# Fitting a nanobody to a DUF4314 domain-containing protein

The site on this DUF4314 domain-containing protein mixes methionines and branched hydrophobic side chains with aspartates. A binder has to cover the greasy parts without stripping water from a charge and leaving it unpaired.

Target sequence: MRFPNKEMLEFLRREYPSGTRVILVRMDDPQAPPLGTKGTVTGVDDMGSILVDWDNGSHLNVIHGVDVVQKLNKKAK

Starting nanobody: QLQLVESGGGLVQAGGSMRLSCAASRNIASYVTGWHRQAPGKQRELVAKIFGGRTNSADSVKGRFTISRDNTKNTVYLQMNSLKVEDTAVYYCAASDRELSELYWGQGTQVTVSS

Predicted starting complex, target first:
């Protein structure tokens, strides 16, 4: 779903609150965590990048619309 | 540390065009770069961003503003066409470091659109 830039930031912050668990599906970056690595969202910056503390120790941001993550829904993990 | 310096702002008539430039002090290929603006009495808003050949723009400027980046010159551009009085704002270059989660800002450049 695509939104205006202002609404996109509001949408991203609502959908990726701090503490959200995600799984890396795609990131074309030499320093990317291995695909399938899990991480915890720490915020969304003013450029719309999703800040993630990856379980392998990486802190690479997820760039919405470029990288792909899958959000863990409310089911317990 | 990344430094960003904007240029190209000024006074322009409604319907006119203007190009903003943002020179970065080092390579920006791994940064999400773009432009925010802040009009009088309004909150700062993201206008356009670019990374990896992909761009995204605010609906209010879609079709009128075009962001581009020349990685060989470490420079981000904002081409603004069909300018409206409501585009009057201070425009800020911004860059988000993908790895360090750090956000860098330029000093801003004033764009004033007269009717």
């Amino acid at each position: 779903m695509r939104f205006p830039n202002k609404e996109m930031l509001e949408f991203l912050r609502r959908e990726y609150p701090s503490g959200t668990r995600v799984i890396l599906v795609r990131m074309d970056d030499p320093q990317a965590p291995p695909l399938g690595t899990k991480g915890t969202v720490t915020g969304v910056d003013d450029m719309g990048s999703i800040l993630v503390d990856w379980d392998n120790g990486s802190h690479l941001n997820v760039i919405h619309g470029v990288d792909v993550v899958q959000k863990l829904n409310k089911k317990a993990k | 540390q990344l430094q960003l310096v904007e240029s190209g702002g000024g006074l322009v008539q409604a319907g006119g065009s203007m190009r903003l430039s943002c020179a970065a002090s080092r390579n920006i290929a791994s940064y999400v770069t773009g432009w925010h603006r802040q009009a009088p009495g309004k909150q700062r808003e993201l206008v356009a961003k670019i990374f990896g050949g992909r761009t995204n723009s605010a609906d209010s400027v879609k079709g009128r503003f075009t962001i581009s980046r020349d990685n060989t010159k470490n420079t981000v551009y904002l081409q603004m066409n069909s300018l409206k009085v409501e585009d009057t704002a201070v425009y800020y270059c911004a860059a988000s470091d993908r790895e360090l989660s750090e956000l860098y800002w330029g000093q801003g450049t004033q764009v004033t659109v007269s009717s």

All structures and binding effects described here were computed, and none was measured at the bench. Residues are numbered sequentially along each chain, without an antibody numbering scheme. Each mutant was made from and compared with the working design, meaning the best sequence up to that point.

## CDR2 and the base of CDR3

Phe51Glu, in CDR2, was predicted to weaken binding severely. The phenyl ring had rested on the target's Ile63 and Val66, and with glutamate the nanobody could not be placed reliably. A carboxylate probably made a poor cover for those aliphatic side chains, so phenylalanine stayed.

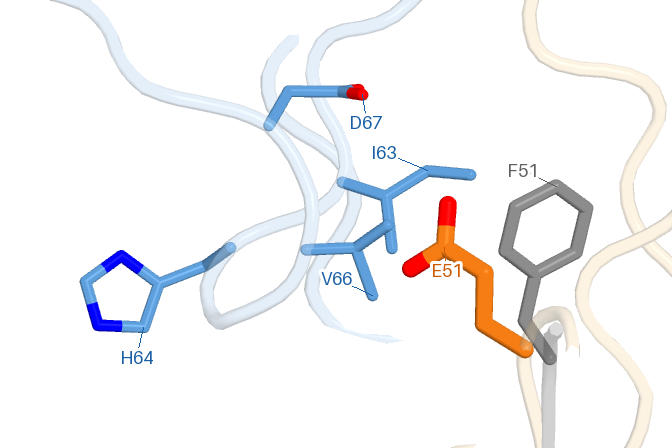
Phe51Glu overlaid on the earlier pose, with the old side chain gray, the new one orange, and target residues Ile63, His64, Val66 and Asp67 blue. Here and below, any dashes link polar atoms that lie close in one sampled model; the text goes by what most predictions agree on, which may be fewer bonds.

Asn56Thr/Ser96Gly was predicted to be roughly neutral and was not kept. In CDR2, Asn56 had only grazed target Asn5, while Ser96 in CDR3 had hydrogen-bonded to target Asp45 and leaned on Met47. Neither replacement held a steady contact. Elsewhere, the binder's Val47 lost its hydrogen bond to target Asn5, and Ser101 lost one to target Asn61. New backbone bonds from binder Arg98 and Leu100 to that same Asn61 may have compensated.

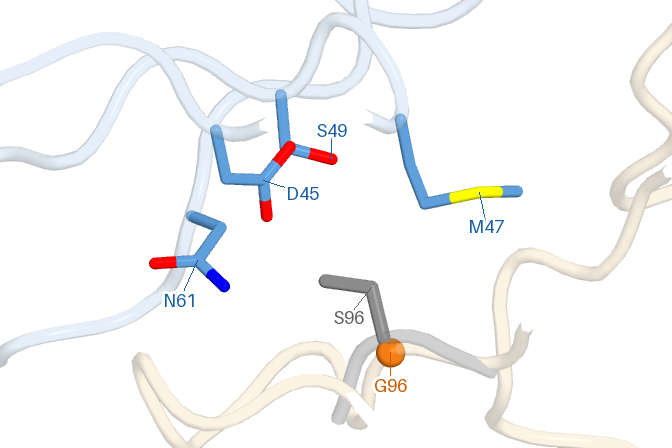
Ser96Gly beside target Asp45, Met47, Ser49 and Asn61.

## CDR3 along the target's aspartates

Glu99Tyr came out far ahead in the prediction and became the working design. This CDR3 glutamate had touched only target Leu60. Tyrosine kept that contact, spread onto target Asp29 and Gln31, and hydrogen-bonded to Asp29. A neutral ring with a hydroxyl donor plausibly suited this acidic loop better than another negative charge. The binder's Ala94 and Trp105 also settled against target Met47 and Asp46, respectively, while its Leu46 and Val47 let go of target Asn5.

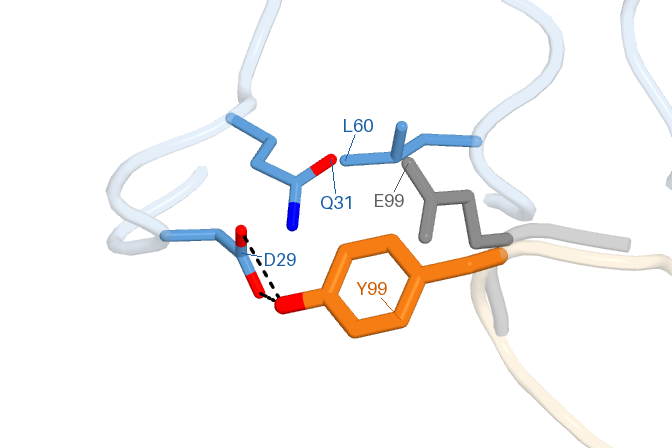
Glu99Tyr with target Asp29, Gln31 and Leu60.

Arg54Ile/Ser96Ile was predicted to be strongly deleterious and was dropped. Arg54 in CDR2 had lain against target Val66, and Ser96 had bonded to target Asp45. No trustworthy complex emerged. Isoleucine at 96 removed a hydroxyl and added branched bulk, which may have crowded the site, but either swap could have contributed.

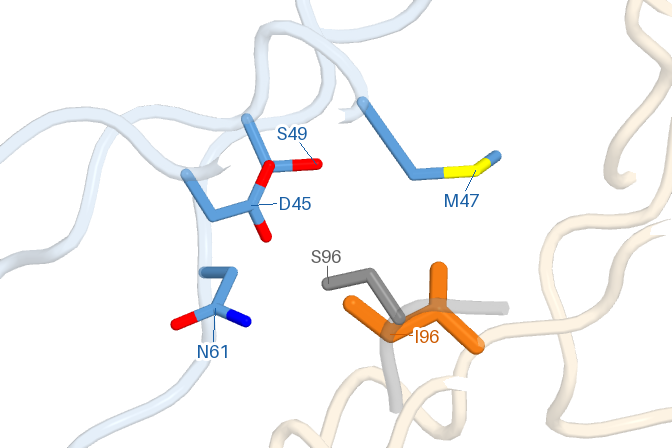
Ser96Ile among target Asp45, Met47, Ser49 and Asn61.

With Arg54Ile/Tyr99Glu, the modelled interaction got weaker. Ile54 still reached target Val66, and binder Leu103 picked up target Met47. Glu99, however, retained only the packing on target Leu60 and put its charge near Asp29. That repulsion was the likelier cause, given the earlier single swap at 99, and the working design stood.

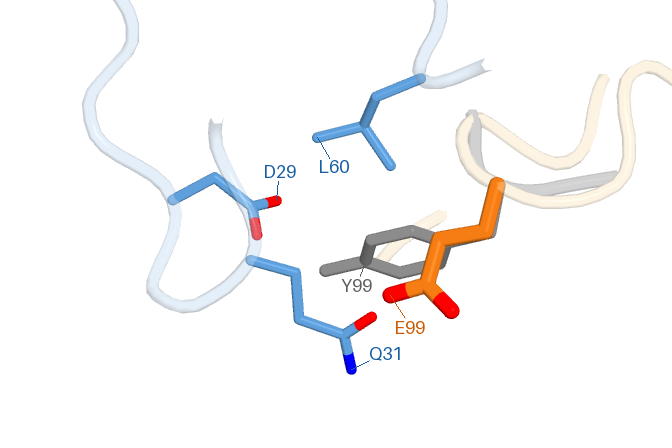
Tyr99Glu next to target Asp29, Gln31 and Leu60.

Ser96Asn fell far behind in the prediction. Serine's contacts with target Asp45 and Met47 gave way to a model with no dependable binding position. Since asparagine can also donate hydrogen bonds, and glycine had been tolerated in a double mutant, limited room seemed the best explanation. Serine was retained.

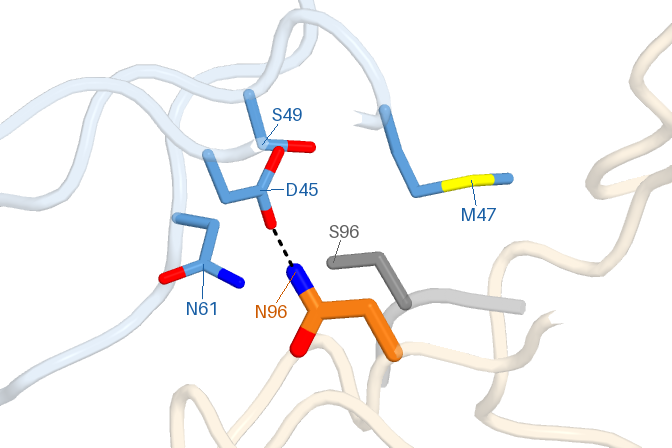
Ser96Asn with target Asp45, Met47, Ser49 and Asn61.

## The CDR2 face and the middle of CDR3

Phe51Tyr left predicted binding about unchanged and was not adopted. Both rings covered target Ile63 and Val66, suggesting that the shared ring did the work and the hydroxyl added little.

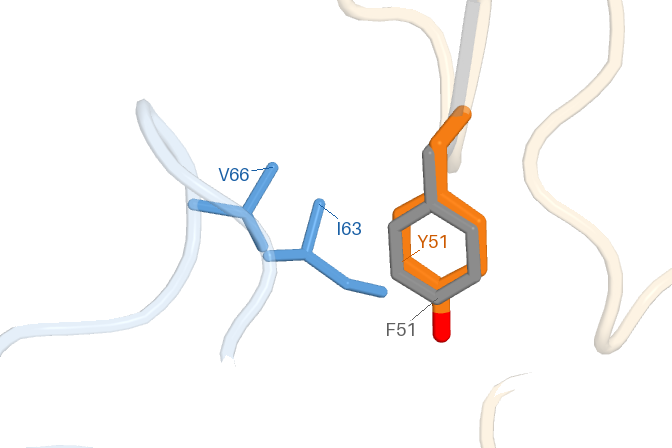
Phe51Tyr against target Ile63 and Val66.

Asn56Phe/Asp97Tyr was predicted to be beneficial, and both swaps were carried forward. Asn56 had been touching target Met8, whereas Phe56 found no consistent partner in this model. Position 97 in CDR3 kept its backbone hydrogen bond to target Asn61, and binder Ser101 traded its bond to that residue for packing on target Leu51. These contacts did not clearly explain the gain, although shedding a negative charge near an acidic surface may have helped.

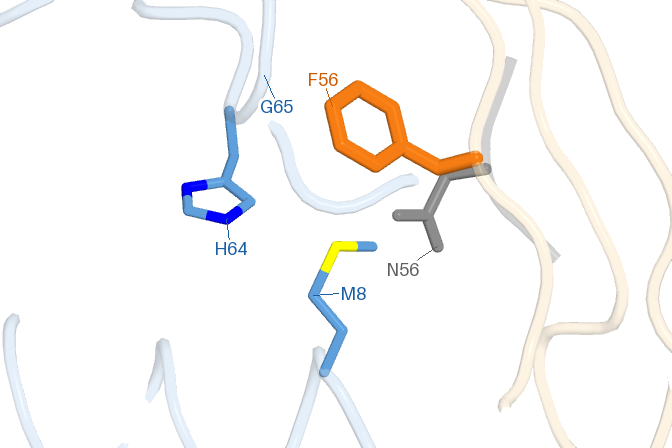
Asn56Phe near target Met8, His64 and Gly65.

For Tyr97Leu/Leu100Glu, the modelled interaction got much weaker, and neither swap was kept. Leu97 preserved the backbone bond to target Asn61, and Glu100 formed one where leucine had hardly made contact. Binder Arg98 added another, and Leu103 met target Met47. Against that, the binder's His36, Ala94 and Ser101 lost their packing on target Asp46, Met47 and Leu51, respectively. The extra hydrogen bonds apparently could not repay a looser fit.

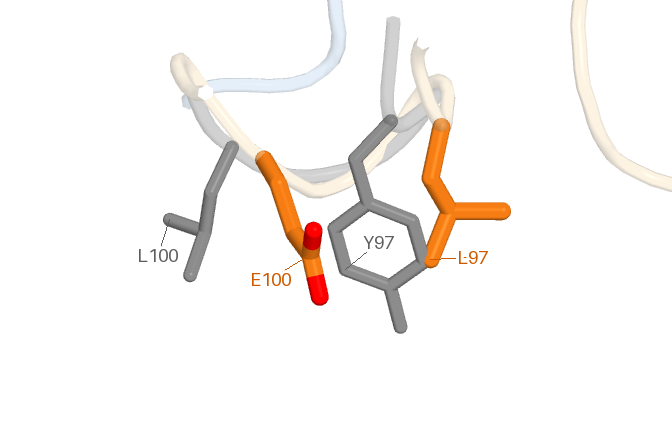
Tyr97Leu/Leu100Glu, with no target residue close enough to draw.

Phe51Val/Tyr99Arg was predicted to weaken binding sharply and was set aside. It gave no credible docked structure. Valine may have been too short to cover target Ile63 and Val66, and arginine may not have reproduced tyrosine's fit at target Asp29, Gln31 and Leu60 despite its complementary charge. The two effects could not be separated.

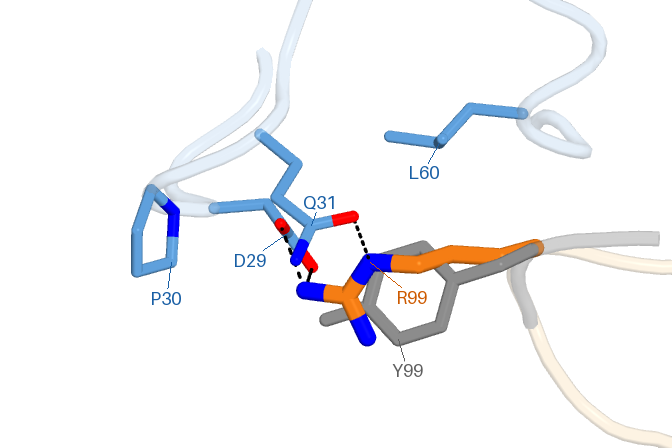
Tyr99Arg beside target Asp29, Pro30, Gln31 and Leu60.

## CDR1 beside target Met47

Gly34Ile came out far behind in the prediction, so glycine stayed. This CDR1 residue had only brushed target Met47, yet the mutant had no reliable pose. A large side chain probably intruded on space that the target's loop needed, or disturbed the nanobody itself.

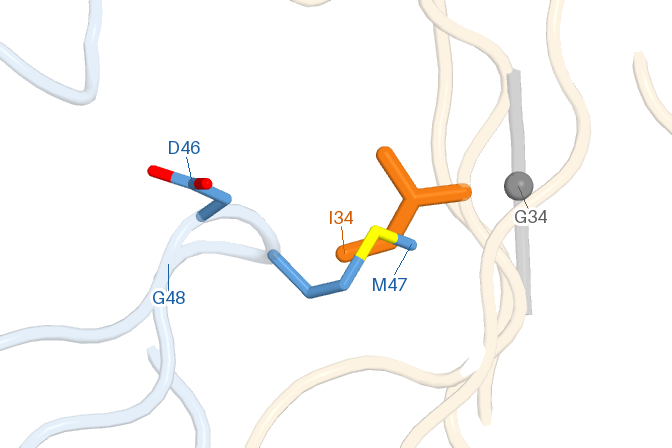
Gly34Ile overlaid on the earlier pose, near target Asp46, Met47 and Gly48.

## Charged and aromatic side chains of CDR3 and CDR2

Arg98His/Tyr99Ser was predicted to be highly deleterious and was discarded. Arg98 had formed salt bridges with target Asp29 and Asp67, lain across Met27 and Ile63, and hydrogen-bonded to the backbone of Asn61. The mutant could not be docked with confidence. Histidine, shorter and mostly neutral, was unlikely to span those aspartates, and serine lacked the ring that had covered the neighbouring surface.

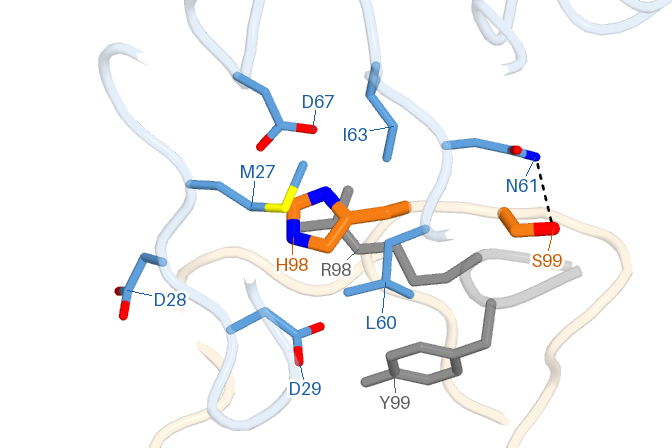
Arg98His/Tyr99Ser with target residues including Met27, Asp29, Asn61, Ile63 and Asp67.

Phe51Trp/Tyr99Phe made the modelled interaction far weaker and was not retained. Although both positions stayed aromatic, no convincing complex formed. Tryptophan may have been too bulky at target Ile63 and Val66, while phenylalanine lacked the hydroxyl that had bonded to target Asp29. Either or both could have been responsible.

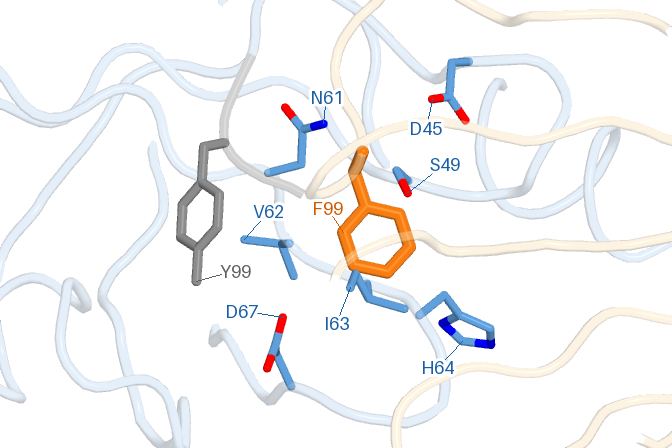
Tyr99Phe overlaid on the earlier pose, with target residues including Asp45, Asn61, Ile63 and Asp67.

Tyr99Asn/Leu100Phe landed far behind in the prediction, leaving the working design unchanged. Its placement was too uncertain to read contacts from. Leu100 had scarcely touched target Asn61, so losing tyrosine's hold on target Asp29, Gln31 and Leu60 was a plausible cause, though the new ring at 100 could also have interfered.

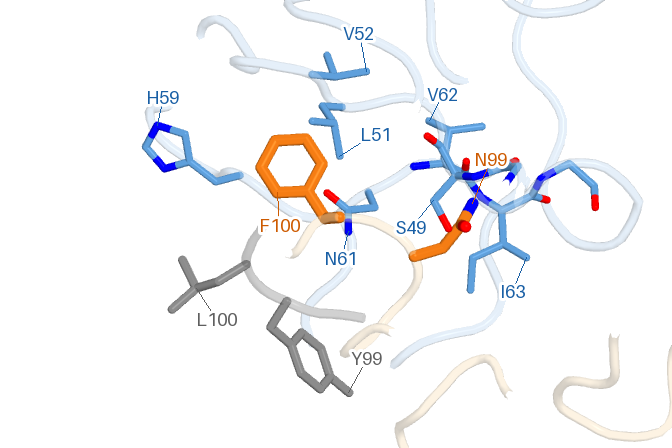
Tyr99Asn/Leu100Phe overlaid on the earlier pose, with target residues including Leu51, His59, Asn61 and Ile63.

Arg54Ser/Leu100Asp was predicted to strengthen binding and became the working design. Arg54 had bonded to the backbone of target Gly65 and touched Val66, but it also sat near the target's positive Arg26. Serine only skimmed Gly65 and Val66 and removed that pairing of like charges. Asp100 gained a backbone hydrogen bond to target Asn61. Relief of repulsion may have mattered, since Glu100 had made the same bond in a poor mutant, but neither swap was tested alone.

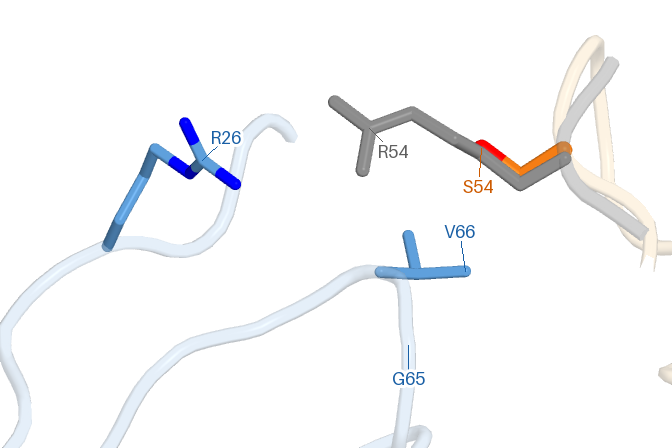
Arg54Ser near target Arg26, Gly65 and Val66.

## Aliphatic residues around target Met47

Val32Ala/Leu103Gly was predicted to weaken binding greatly and was rejected. Val32 in CDR1 had nestled against target Met47 and Ile63, while Leu103 in CDR3 had lightly touched target Asp46 and Met47. Trimming both left no well-defined pose, perhaps because too much hydrophobic cover was lost or because glycine loosened CDR3.

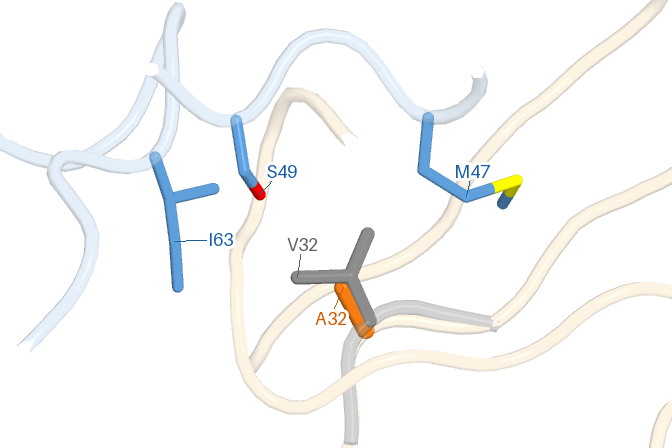
Val32Ala overlaid on the earlier pose, with target Met47, Ser49 and Ile63.

## The interface as a whole

The best design carried Arg54Ser/Asn56Phe/Asp97Tyr/Glu99Tyr/Leu100Asp and came out far ahead of the start in the prediction. Its interface was confidently modelled, with Phe56 now resting on target Met8.

Final sequence: QLQLVESGGGLVQAGGSMRLSCAASRNIASYVTGWHRQAPGKQRELVAKIFGGSTFSADSVKGRFTISRDNTKNTVYLQMNSLKVEDTAVYYCAASYRYDSELYWGQGTQVTVSS

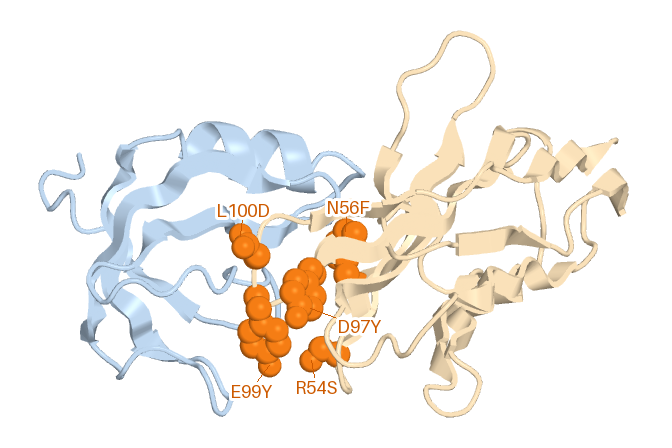
The final complex, with the target pale blue, the binder pale orange, and side chains that differ from the start as orange spheres.

For this target, the predictions favored snug hydrophobic cover over Met47, Ile63 and Val66, supplied by the binder's Val32 and a phenylalanine or tyrosine at 51. Around that patch, binder His36 and Lys49 hydrogen-bonded to the target backbone, though neither was varied. In CDR3, the favored arrangement had arginine at 98 bridging target Asp29 and Asp67, tyrosine at 99 offering both a ring and a hydroxyl, and backbone hydrogen bonds to target Asn61.

The predictions also favored small residues at binder positions 34 and 96, and disfavored glutamate at 51 or 99. On the less direct evidence of paired swaps, they argued against trimming Val32 and Leu103 together, replacing Arg98 or Tyr99, or placing a positive charge beside target Arg26.